# Substitutions in an antibody against a Bacillaceae SH3 domain-containing protein

The antibody covered a charged surface on its target, an SH3 domain-containing protein from Bacillaceae, where loops and neighbouring strands presented lysines, an arginine and a glutamate. All structures and outcomes described here were predicted by a model, not measured in experiments.

Target sequence: MANSSRKATVRNKEVCTYARPSKKAIIVKHYDKGVQLTVYPIIKGWYELRPVDVDGIMNTEFIEESEIKFN

Starting antibody variable domains: VH: QVQLVQSGAEVKKPGASVKVSCKASGYTFTSRLMHWVRQAPGQGLEWMGWISPNRGTTNFAQIFQGRVTLTRDTSISTAYMDLNRLKSDDTAVYYCARLPPLIGGTSDEADGVWGAGTTVTVSS VL: DIQMTQSPSSLSASVGDRVTITCQASQDVLDFVNWYQQQPGKAPKLLIYDASNLFTGVPSRFSGSGSGTDFTFTISSLQPEDIGTYYCQQDLSPDTFGGGTKLEIK

A model of the two together, with the target as the first chain:
């Protein structure tokens, strides 16, 4: 349940991820429509991404549910 | 209710420019892309571009690169489409529209709203 | 830009007929294809989004299917009010409409 990941696709243009599950938080990254993501449930309306950067460090990002669709 | 109200018809000569306005109401203007689509008489729909009203960023069909400019004024919830170096084959109805994408896996009526269109006639 | 090849360009059918329209994308667009109806003198209206989802308030006789490059739009039982021109659209990158299918009632 809480640990289940889901495959999702970015469904909108101009999509951002945030440092916290809030549109008022700092924007972390931009994603193009059609990009495939692995997302984890966190709170209502938001999903967590756990990307790993080129240095092997996981940088948590948060995306709104409305910006993705599940595969 | 979501509405997109466009400026009136224009008659232009070849080589001129035209600016069409699209005033949005009934939703948060900065929350959705604004698309521009045209249709020549008896022809199909031709996508021109979109603008993000929040960021001011744009994307255009390749055939319109360098001729079309999309702008907006967020203080009056209005998007603008400027087309320059007009040719007779630019004669068309120009629409602004909110096209998909959709929210939460369920579409709503707001995500299919088109303006009534603005007729631009380019004649020599 | 991704090309959308729509077939047929026109068709004529009787009330009650099953009508099928196809679109082929020049490259993989996943399921990001929408279908619109345009009646004469009116702006287009959305019928199907993301290949197969029926837009709110659209009659259930309309449906869509497909993914990747090949997409199909179907009217299960044609009604007189379904006359008009139908367009597919990919909206993955950037956006492209098909050439349209003019539907007439015999």
């Amino acid at each position: 349940m809480a640990n289940s990941s889901r495959k999702a696709t970015v469904r909108n243009k101009e999509v951002c991820t945030y440092a916290r599950p809030s549109k008022k938080a700092i924007i972390v990254k931009h994603y193009d429509k059609g990009v495939q993501l692995t997302v984890y449930p966190i709170i209502k309306g938001w999903y967590e991404l756990r990307p790993v950067d080129v240095d092997g460090i996981m940088n948590t990002e948060f995306i709104e549910e409305s910006e993705i669709k599940f595969n | 209710q979501v509405q997109l109200v466009q400026s009136g018809a224009e008659v232009k000569k070849p080589g001129a420019s035209v600016k069409v306005s699209c005033k949005a109401s009934g939703y948060t203007f900065t929350s959705r892309l604004m698309h521009w689509v045209r249709q020549a008489p008896g022809q199909g729909l031709e996508w021109m571009g979109w603008i993000s009203p929040n960021r001011g960023t744009t994307n255009f069909a390749q055939i319109f690169q360098g001729r079309v400019t999309l702008t907006r004024d967020t203080s009056i919830s209005t998007a603008y489409m400027d087309l320059n170096r007009l040719k007779s084959d630019d004669t068309a109805v120009y629409y602004c529209a909110r096209l998909p994408p959709l929210i939460g896996g369920t579409s709503d009526e707001a995500d299919g709203v088109w303006g009534a269109g603005t007729t631009v006639t380019v004649s020599s | 830009d991704i090309q959308m090849t729509q077939s047929p360009s026109s068709l004529s059918a009787s009330v009650g007929d099953r009508v099928t329209i196809t679109c082929q994308a020049s490259q993989d667009v996943l399921d990001f294809v929408n279908w619109y109806q345009q009646q004469p003198g009116k702006a287009p209206k959305l019928l199907i989004y993301d290949a197969s989802n029926l837009f709110t308030g659209v009659p259930s006789r309309f449906s869509g299917s497909g993914s990747g490059t090949d997409f199909t739009f179907t009217i299960s039982s044609l009604q007189p009010e379904d006359i008009g021109t139908y367009y597919c659209q990919q909206d993955l990158s950037p956006d492209t409409f098909g050439g349209g299918t003019k539907l007439e009632i015999k």

Residues are numbered sequentially along each chain. At the start, heavy-chain Trp50, Ser52, Arg55 and Thr57 surrounded target Glu14, while heavy-chain Leu33 and Trp50 lay against target Lys13. Light-chain aspartates formed salt bridges, which pair opposite charges: Asp95 with target Lys13, Asp91 with target Lys33, Asp31 with target Lys69, and Asp50 with target Arg11 and Lys69. This antibody was the first working design, replaced only when another ranked better.

## Heavy-chain isoleucine 103 to serine; light-chain leucine 30 to histidine and aspartate 91 to glycine

Predicted affinity fell sharply. Light-chain Leu30 had rested against target Gly34, and heavy-chain Ile103 had grazed target Ser66. No reliable pose emerged, but glycine could not have kept the salt bridge to target Lys33, a plausible cost.

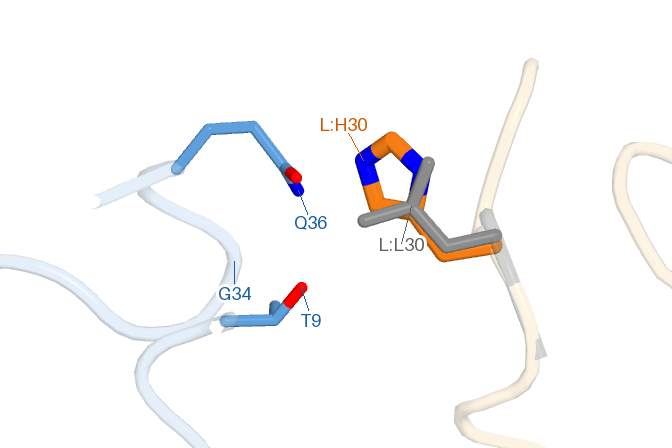
Light-chain leucine 30 (gray) to histidine (orange), overlaid on the earlier pose, with target Thr9, Gly34 and Gln36 (blue). Here and below, any dashes link polar atoms that lie close in one sampled model; the text follows the consensus of the predictions, so the two can differ.

## Light-chain phenylalanine 32 to tyrosine, tyrosine 49 to phenylalanine and proline 94 to leucine

This design ranked worse. Light-chain Phe32 had nestled among target Thr9, Arg11, Lys33 and Lys69, and the light-chain Pro94 backbone had hydrogen-bonded to target Lys13. An added hydroxyl or a looser loop may have disturbed these contacts, though the new placement was uncertain.

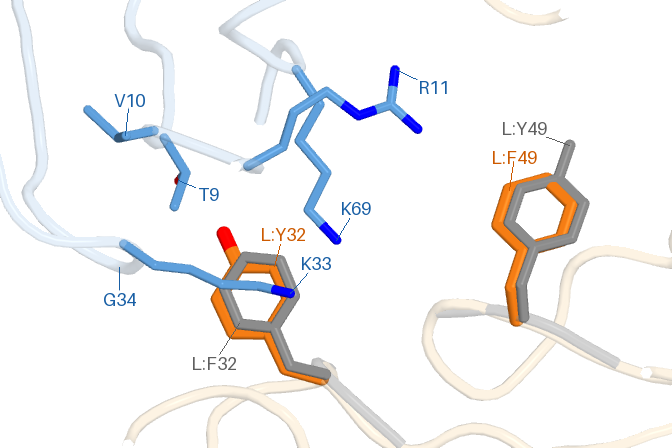
Light-chain phenylalanine 32 to tyrosine and tyrosine 49 to phenylalanine, overlaid near target Arg11, Lys33 and Lys69.

## Heavy-chain serine 52 to aspartate and threonine 57 to serine; light-chain leucine 92 to asparagine

The result was a poorer predicted binder. Both heavy-chain residues had contacted target Glu14, so the new aspartate may have repelled it. Light-chain Leu92 had offered target Lys33 a nonpolar surface. No dependable structure separated these effects.

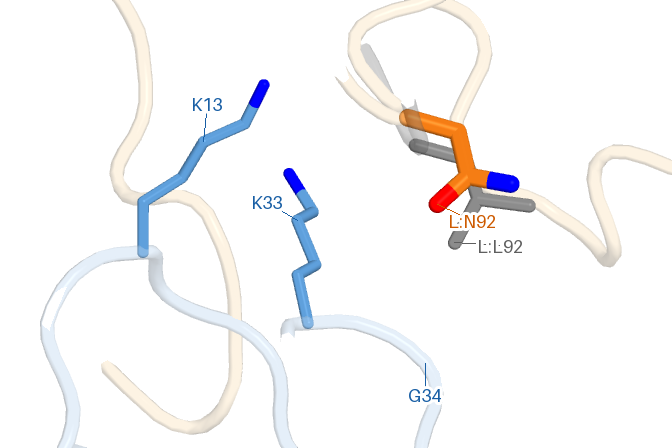
Light-chain leucine 92 to asparagine, overlaid near target Lys13, Lys33 and Gly34.

## Heavy-chain glycine 105 to aspartate; light-chain aspartate 91 to glutamate and leucine 92 to tyrosine

This combination ranked far worse. Both light-chain positions had held target Lys33, while heavy-chain Gly105 had only brushed target Arg11. The pose was unresolved, but a longer acid beside a bulky ring may have crowded the lysine.

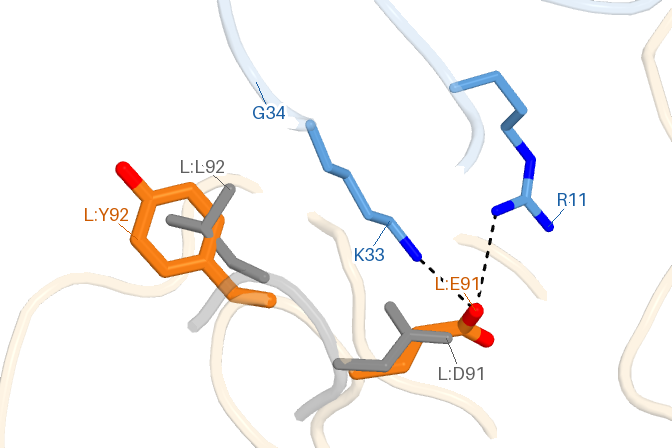
Light-chain aspartate 91 to glutamate and leucine 92 to tyrosine, with target Arg11 and Lys33.

## Heavy-chain serine 52 to arginine; light-chain leucine 92 to glutamine

Predicted affinity fell steeply. The original residues had lain against target Glu14 and Lys33, respectively. Arginine complements glutamate in charge but may have been too large here; the model could not place this antibody confidently.

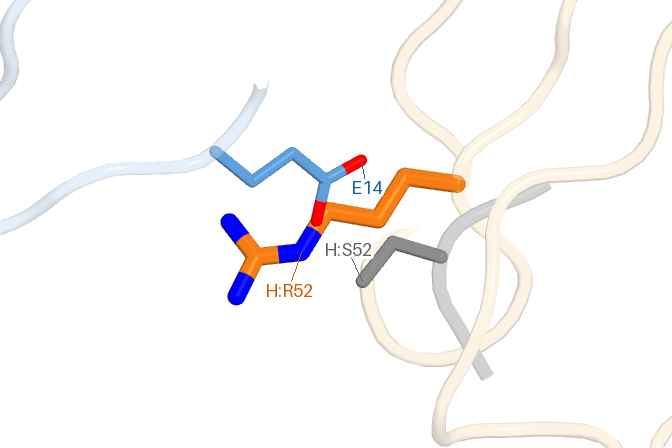
Heavy-chain serine 52 to arginine, with target Glu14.

## Heavy-chain leucine 33 to arginine; light-chain proline 94 to isoleucine

The design was predicted to bind worse. Both original residues had contacted target Lys13. Repulsion between that lysine and the new arginine was a possible cause, with no trustworthy pose to confirm it.

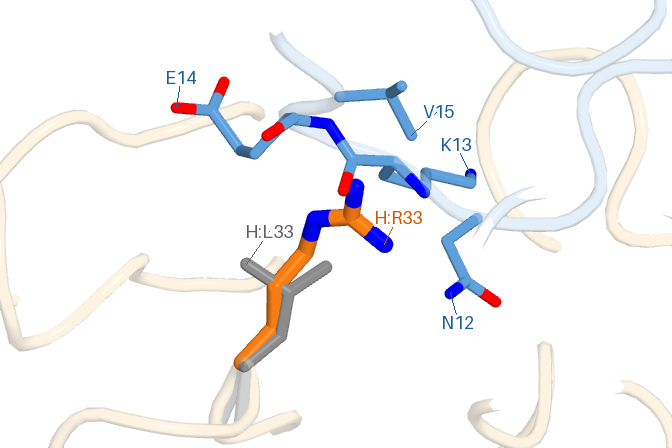
Heavy-chain leucine 33 to arginine, overlaid near target Lys13 and Glu14.

## Heavy-chain isoleucine 103 to arginine; light-chain phenylalanine 32 to lysine

This was a much poorer predicted binder. Its contacts were uncertain, but it removed the ring lying against target Arg11, Lys33 and Lys69 and added positive charge, probably unwelcome near that basic patch.

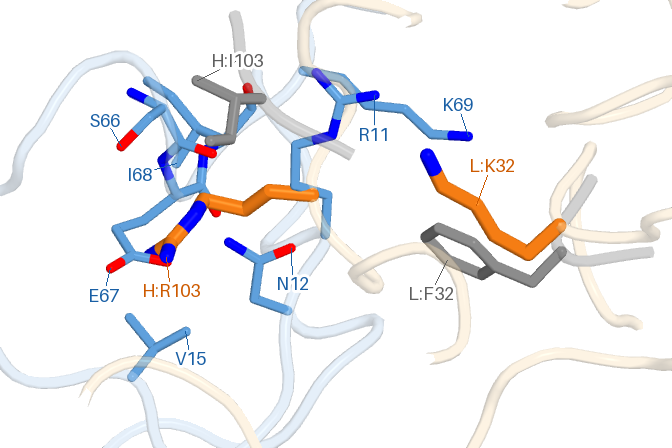
Heavy-chain isoleucine 103 to arginine and light-chain phenylalanine 32 to lysine, overlaid near target Arg11, Ser66 and Lys69.

## Heavy-chain glycine 104 to lysine; light-chain aspartate 91 to threonine and proline 94 to aspartate

Predicted affinity fell. Heavy-chain Gly104 had skimmed target Arg11 and Ser66, so lysine may have met a like charge. Threonine also removed the acid paired with target Lys33. Without a firm pose, both explanations remained inferences.

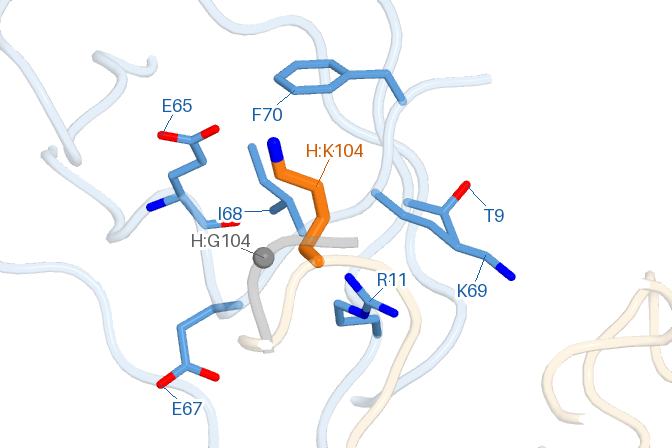
Heavy-chain glycine 104 to lysine, overlaid near target Arg11, Glu67 and Lys69.

## Light-chain phenylalanine 32 to leucine and leucine 92 to tryptophan

The pair ranked far worse. Both positions had flanked target Lys33, and their new contacts could not be established. Since the replacements were also hydrophobic, shape probably mattered here as well as nonpolar character.

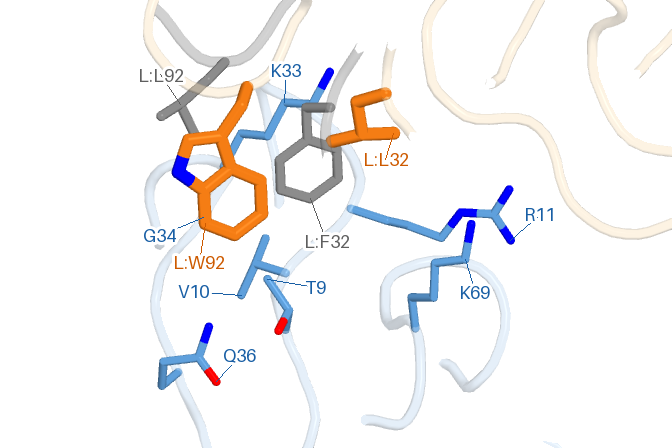
Light-chain phenylalanine 32 to leucine and leucine 92 to tryptophan, with target Arg11, Lys33 and Lys69.

## Heavy-chain proline 101 to aspartate and glutamate 109 to aspartate

Predicted affinity rose, and this became the working design. Heavy-chain Pro101 had touched target Asn12; the aspartate instead formed a salt bridge with target Lys13. Heavy-chain position 109 had no steady contact before or after.

Nearby, heavy-chain Leu102 now met target Asn12, and the heavy-chain Ile103 backbone hydrogen-bonded to target Arg11. Light-chain Asp50 lost its bridge to that arginine, and light-chain Asp91 its backbone bond to target Lys33. Added negative charge and a resettled loop may have helped, but neither substitution was tested alone.

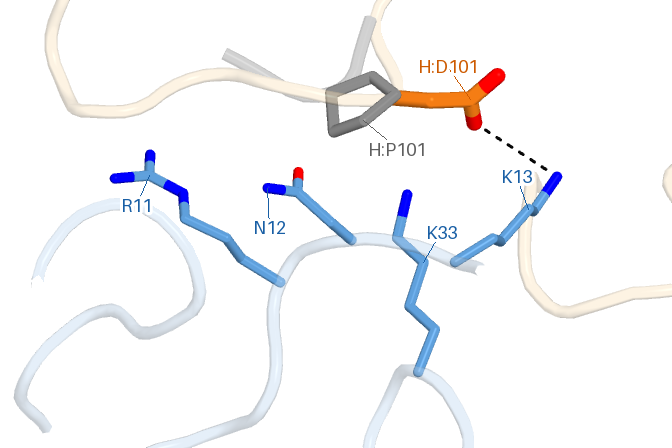
Heavy-chain proline 101 to aspartate, with target Asn12 and Lys13.

## Heavy-chain arginine 55 to isoleucine and glycine 104 to alanine; light-chain aspartate 31 to asparagine

This ranked worse than the new working design. The neutral replacements for heavy-chain Arg55 and light-chain Asp31 lost the salt bridges to target Glu14 and Lys69, which may have anchored the antibody. The pose changed, with heavy-chain position 104 brushing target Arg20 instead of Arg11.

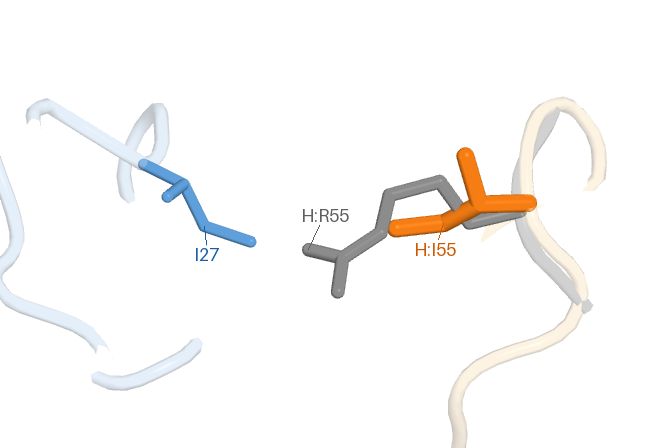
Heavy-chain arginine 55 to isoleucine, overlaid on the new pose, with target Ile27.

## Heavy-chain arginine 55 to tyrosine; light-chain aspartate 91 to glutamate

The design was predicted to bind much worse. The original residues had paired with target Glu14 and Lys33. No convincing pose was found, but removing one charge and displacing the other may have weakened both anchors.

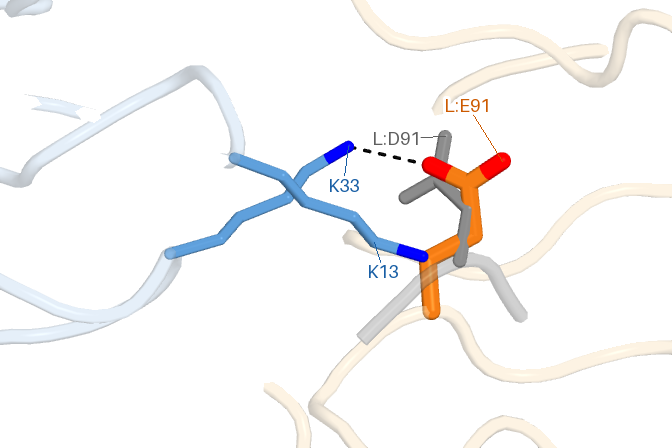
Light-chain aspartate 91 to glutamate, with target Lys13 and Lys33.

## Heavy-chain arginine 55 to serine and aspartate 101 to proline

A large fall in predicted affinity followed. Serine and the restored proline lacked the charges that had paired with target Glu14 and Lys13, a likely penalty, although the new arrangement was unclear.

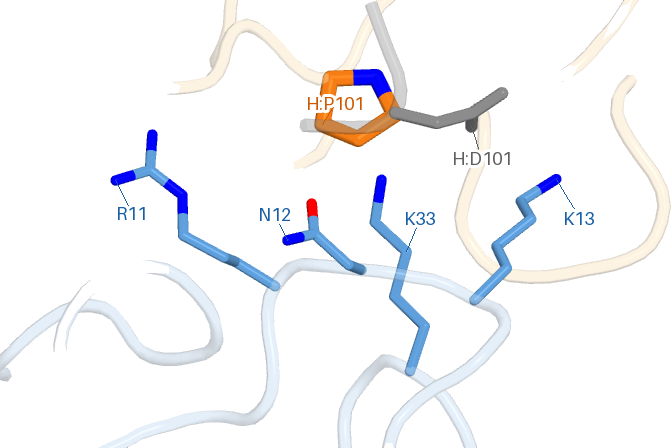
Heavy-chain aspartate 101 to proline, with target Asn12 and Lys13.

## Heavy-chain proline 53 to phenylalanine; light-chain serine 93 to lysine

This was a better predicted binder, and both substitutions entered the working design. Neither new residue contacted the target steadily, though light-chain Ser93 had grazed target Lys13.

Elsewhere, heavy-chain Arg32 gained a salt bridge to target Glu67, and the light-chain Asp91 and Pro94 backbones bonded to target Lys33 and Lys13, respectively. Heavy-chain Asp101 lost its hold on target Lys13, suggesting that bridge was dispensable, and heavy-chain Ile103 lost its bond to target Arg11. The benefit was probably indirect, through loop shape.

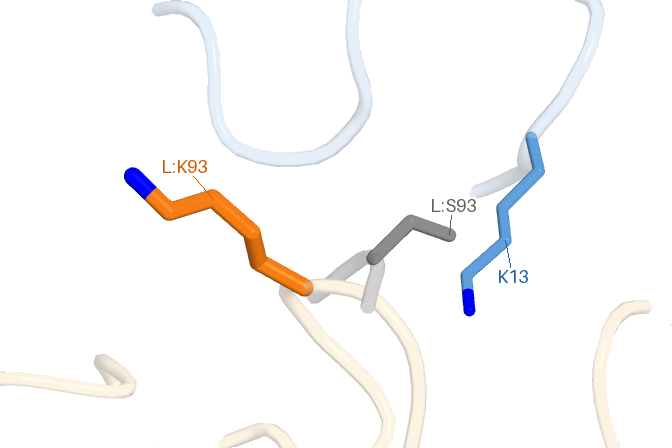
Light-chain serine 93 to lysine, with target Lys13.

## Heavy-chain serine 52 to arginine and arginine 55 to histidine

Predicted affinity fell markedly. Heavy-chain Arg52 still touched target Glu14 and now hydrogen-bonded to its backbone, but heavy-chain His55 lost the salt bridge. The bridge to target Glu67 and the light-chain Asp91 bond to target Lys13 also disappeared. A nearby arginine apparently could not replace the original.

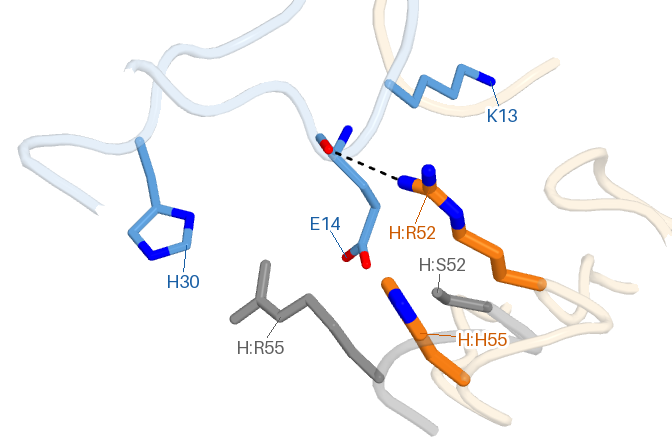
Heavy-chain serine 52 to arginine and arginine 55 to histidine, with target Glu14 and His30.

## Heavy-chain phenylalanine 29 to tyrosine and aspartate 108 to valine

Predicted affinity was essentially unchanged, so the working design stayed as it was. Neither position engaged the target steadily before or after, although the heavy-chain Ile103 backbone regained its bond to target Arg11.

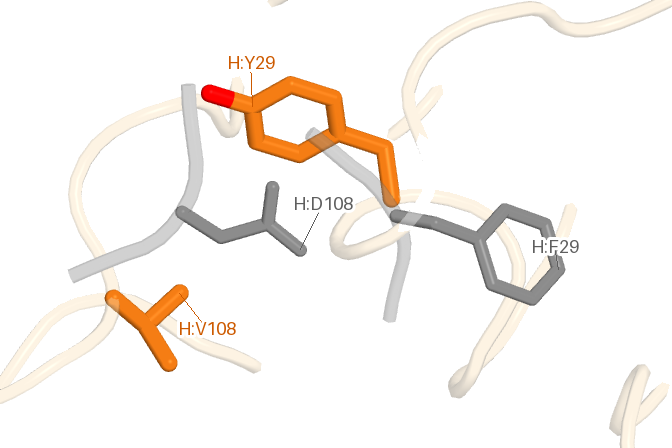
Heavy-chain phenylalanine 29 to tyrosine and aspartate 108 to valine, with no target residue close enough to draw.

## Heavy-chain phenylalanine 29 to tyrosine, aspartate 108 to valine and aspartate 111 to methionine

This design ranked better, and all three substitutions were kept. The first two had been neutral together, pointing to heavy-chain Met111, at least in their company. Like the aspartate it replaced, it made no steady target contact.

Heavy-chain Val108 now brushed target Asn12, heavy-chain Thr106 and the Ser107 backbone engaged target Arg11, and heavy-chain Arg55 reached target His30. Light-chain Leu30 left target Gly34. Methionine may have acted by reshaping the third heavy-chain binding loop.

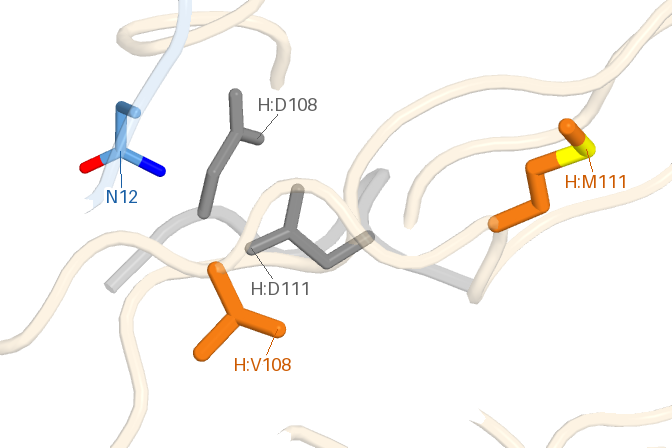
Heavy-chain aspartate 108 to valine and aspartate 111 to methionine, overlaid on the new pose, with target Asn12.

## What the predictions favored

That last design was the best overall, predicted to bind far better than the start, with moderate confidence in its modelled interface.

Final sequences: VH: QVQLVQSGAEVKKPGASVKVSCKASGYTYTSRLMHWVRQAPGQGLEWMGWISFNRGTTNFAQIFQGRVTLTRDTSISTAYMDLNRLKSDDTAVYYCARLPDLIGGTSVDAMGVWGAGTTVTVSS VL: DIQMTQSPSSLSASVGDRVTITCQASQDVLDFVNWYQQQPGKAPKLLIYDASNLFTGVPSRFSGSGSGTDFTFTISSLQPEDIGTYYCQQDLKPDTFGGGTKLEIK

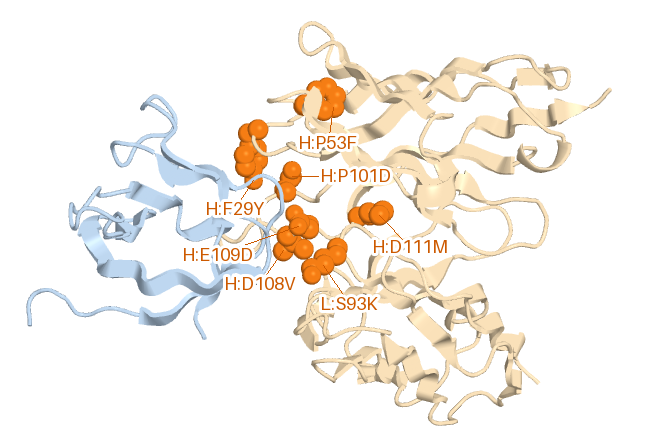
The final complex, with the target pale blue, the antibody pale orange and substituted side chains as orange spheres.

The predictions favored acids facing the target's basic residues: light-chain Asp31, Asp50, Asp91 and Asp95 opposite target Lys69, Arg11, Lys33 and Lys13, respectively. They also favored fitted nonpolar surfaces along those long side chains, from the light-chain Phe32 ring, light-chain Leu92, and heavy-chain Leu33 and Trp50. Target Glu14 was best served by positive heavy-chain Arg55 beside small, polar Ser52 and Thr57, and target Glu67 by heavy-chain Arg32.

Gains came largely from substitutions outside these direct contacts, probably through loop shape. In the final model, heavy-chain Ser107 used its backbone to bond with target Arg11, Asn12 and Ser66, and heavy-chain Asp109 engaged target Asn12, Lys13 and Lys33.

The predictions disfavored designs that replaced heavy-chain Arg55 or light-chain Phe32, Asp91, Leu92 or Pro94, enlarged heavy-chain Ser52, or put positive charge directly against the basic patch. Because those substitutions came in groups, the cost of each remained uncertain.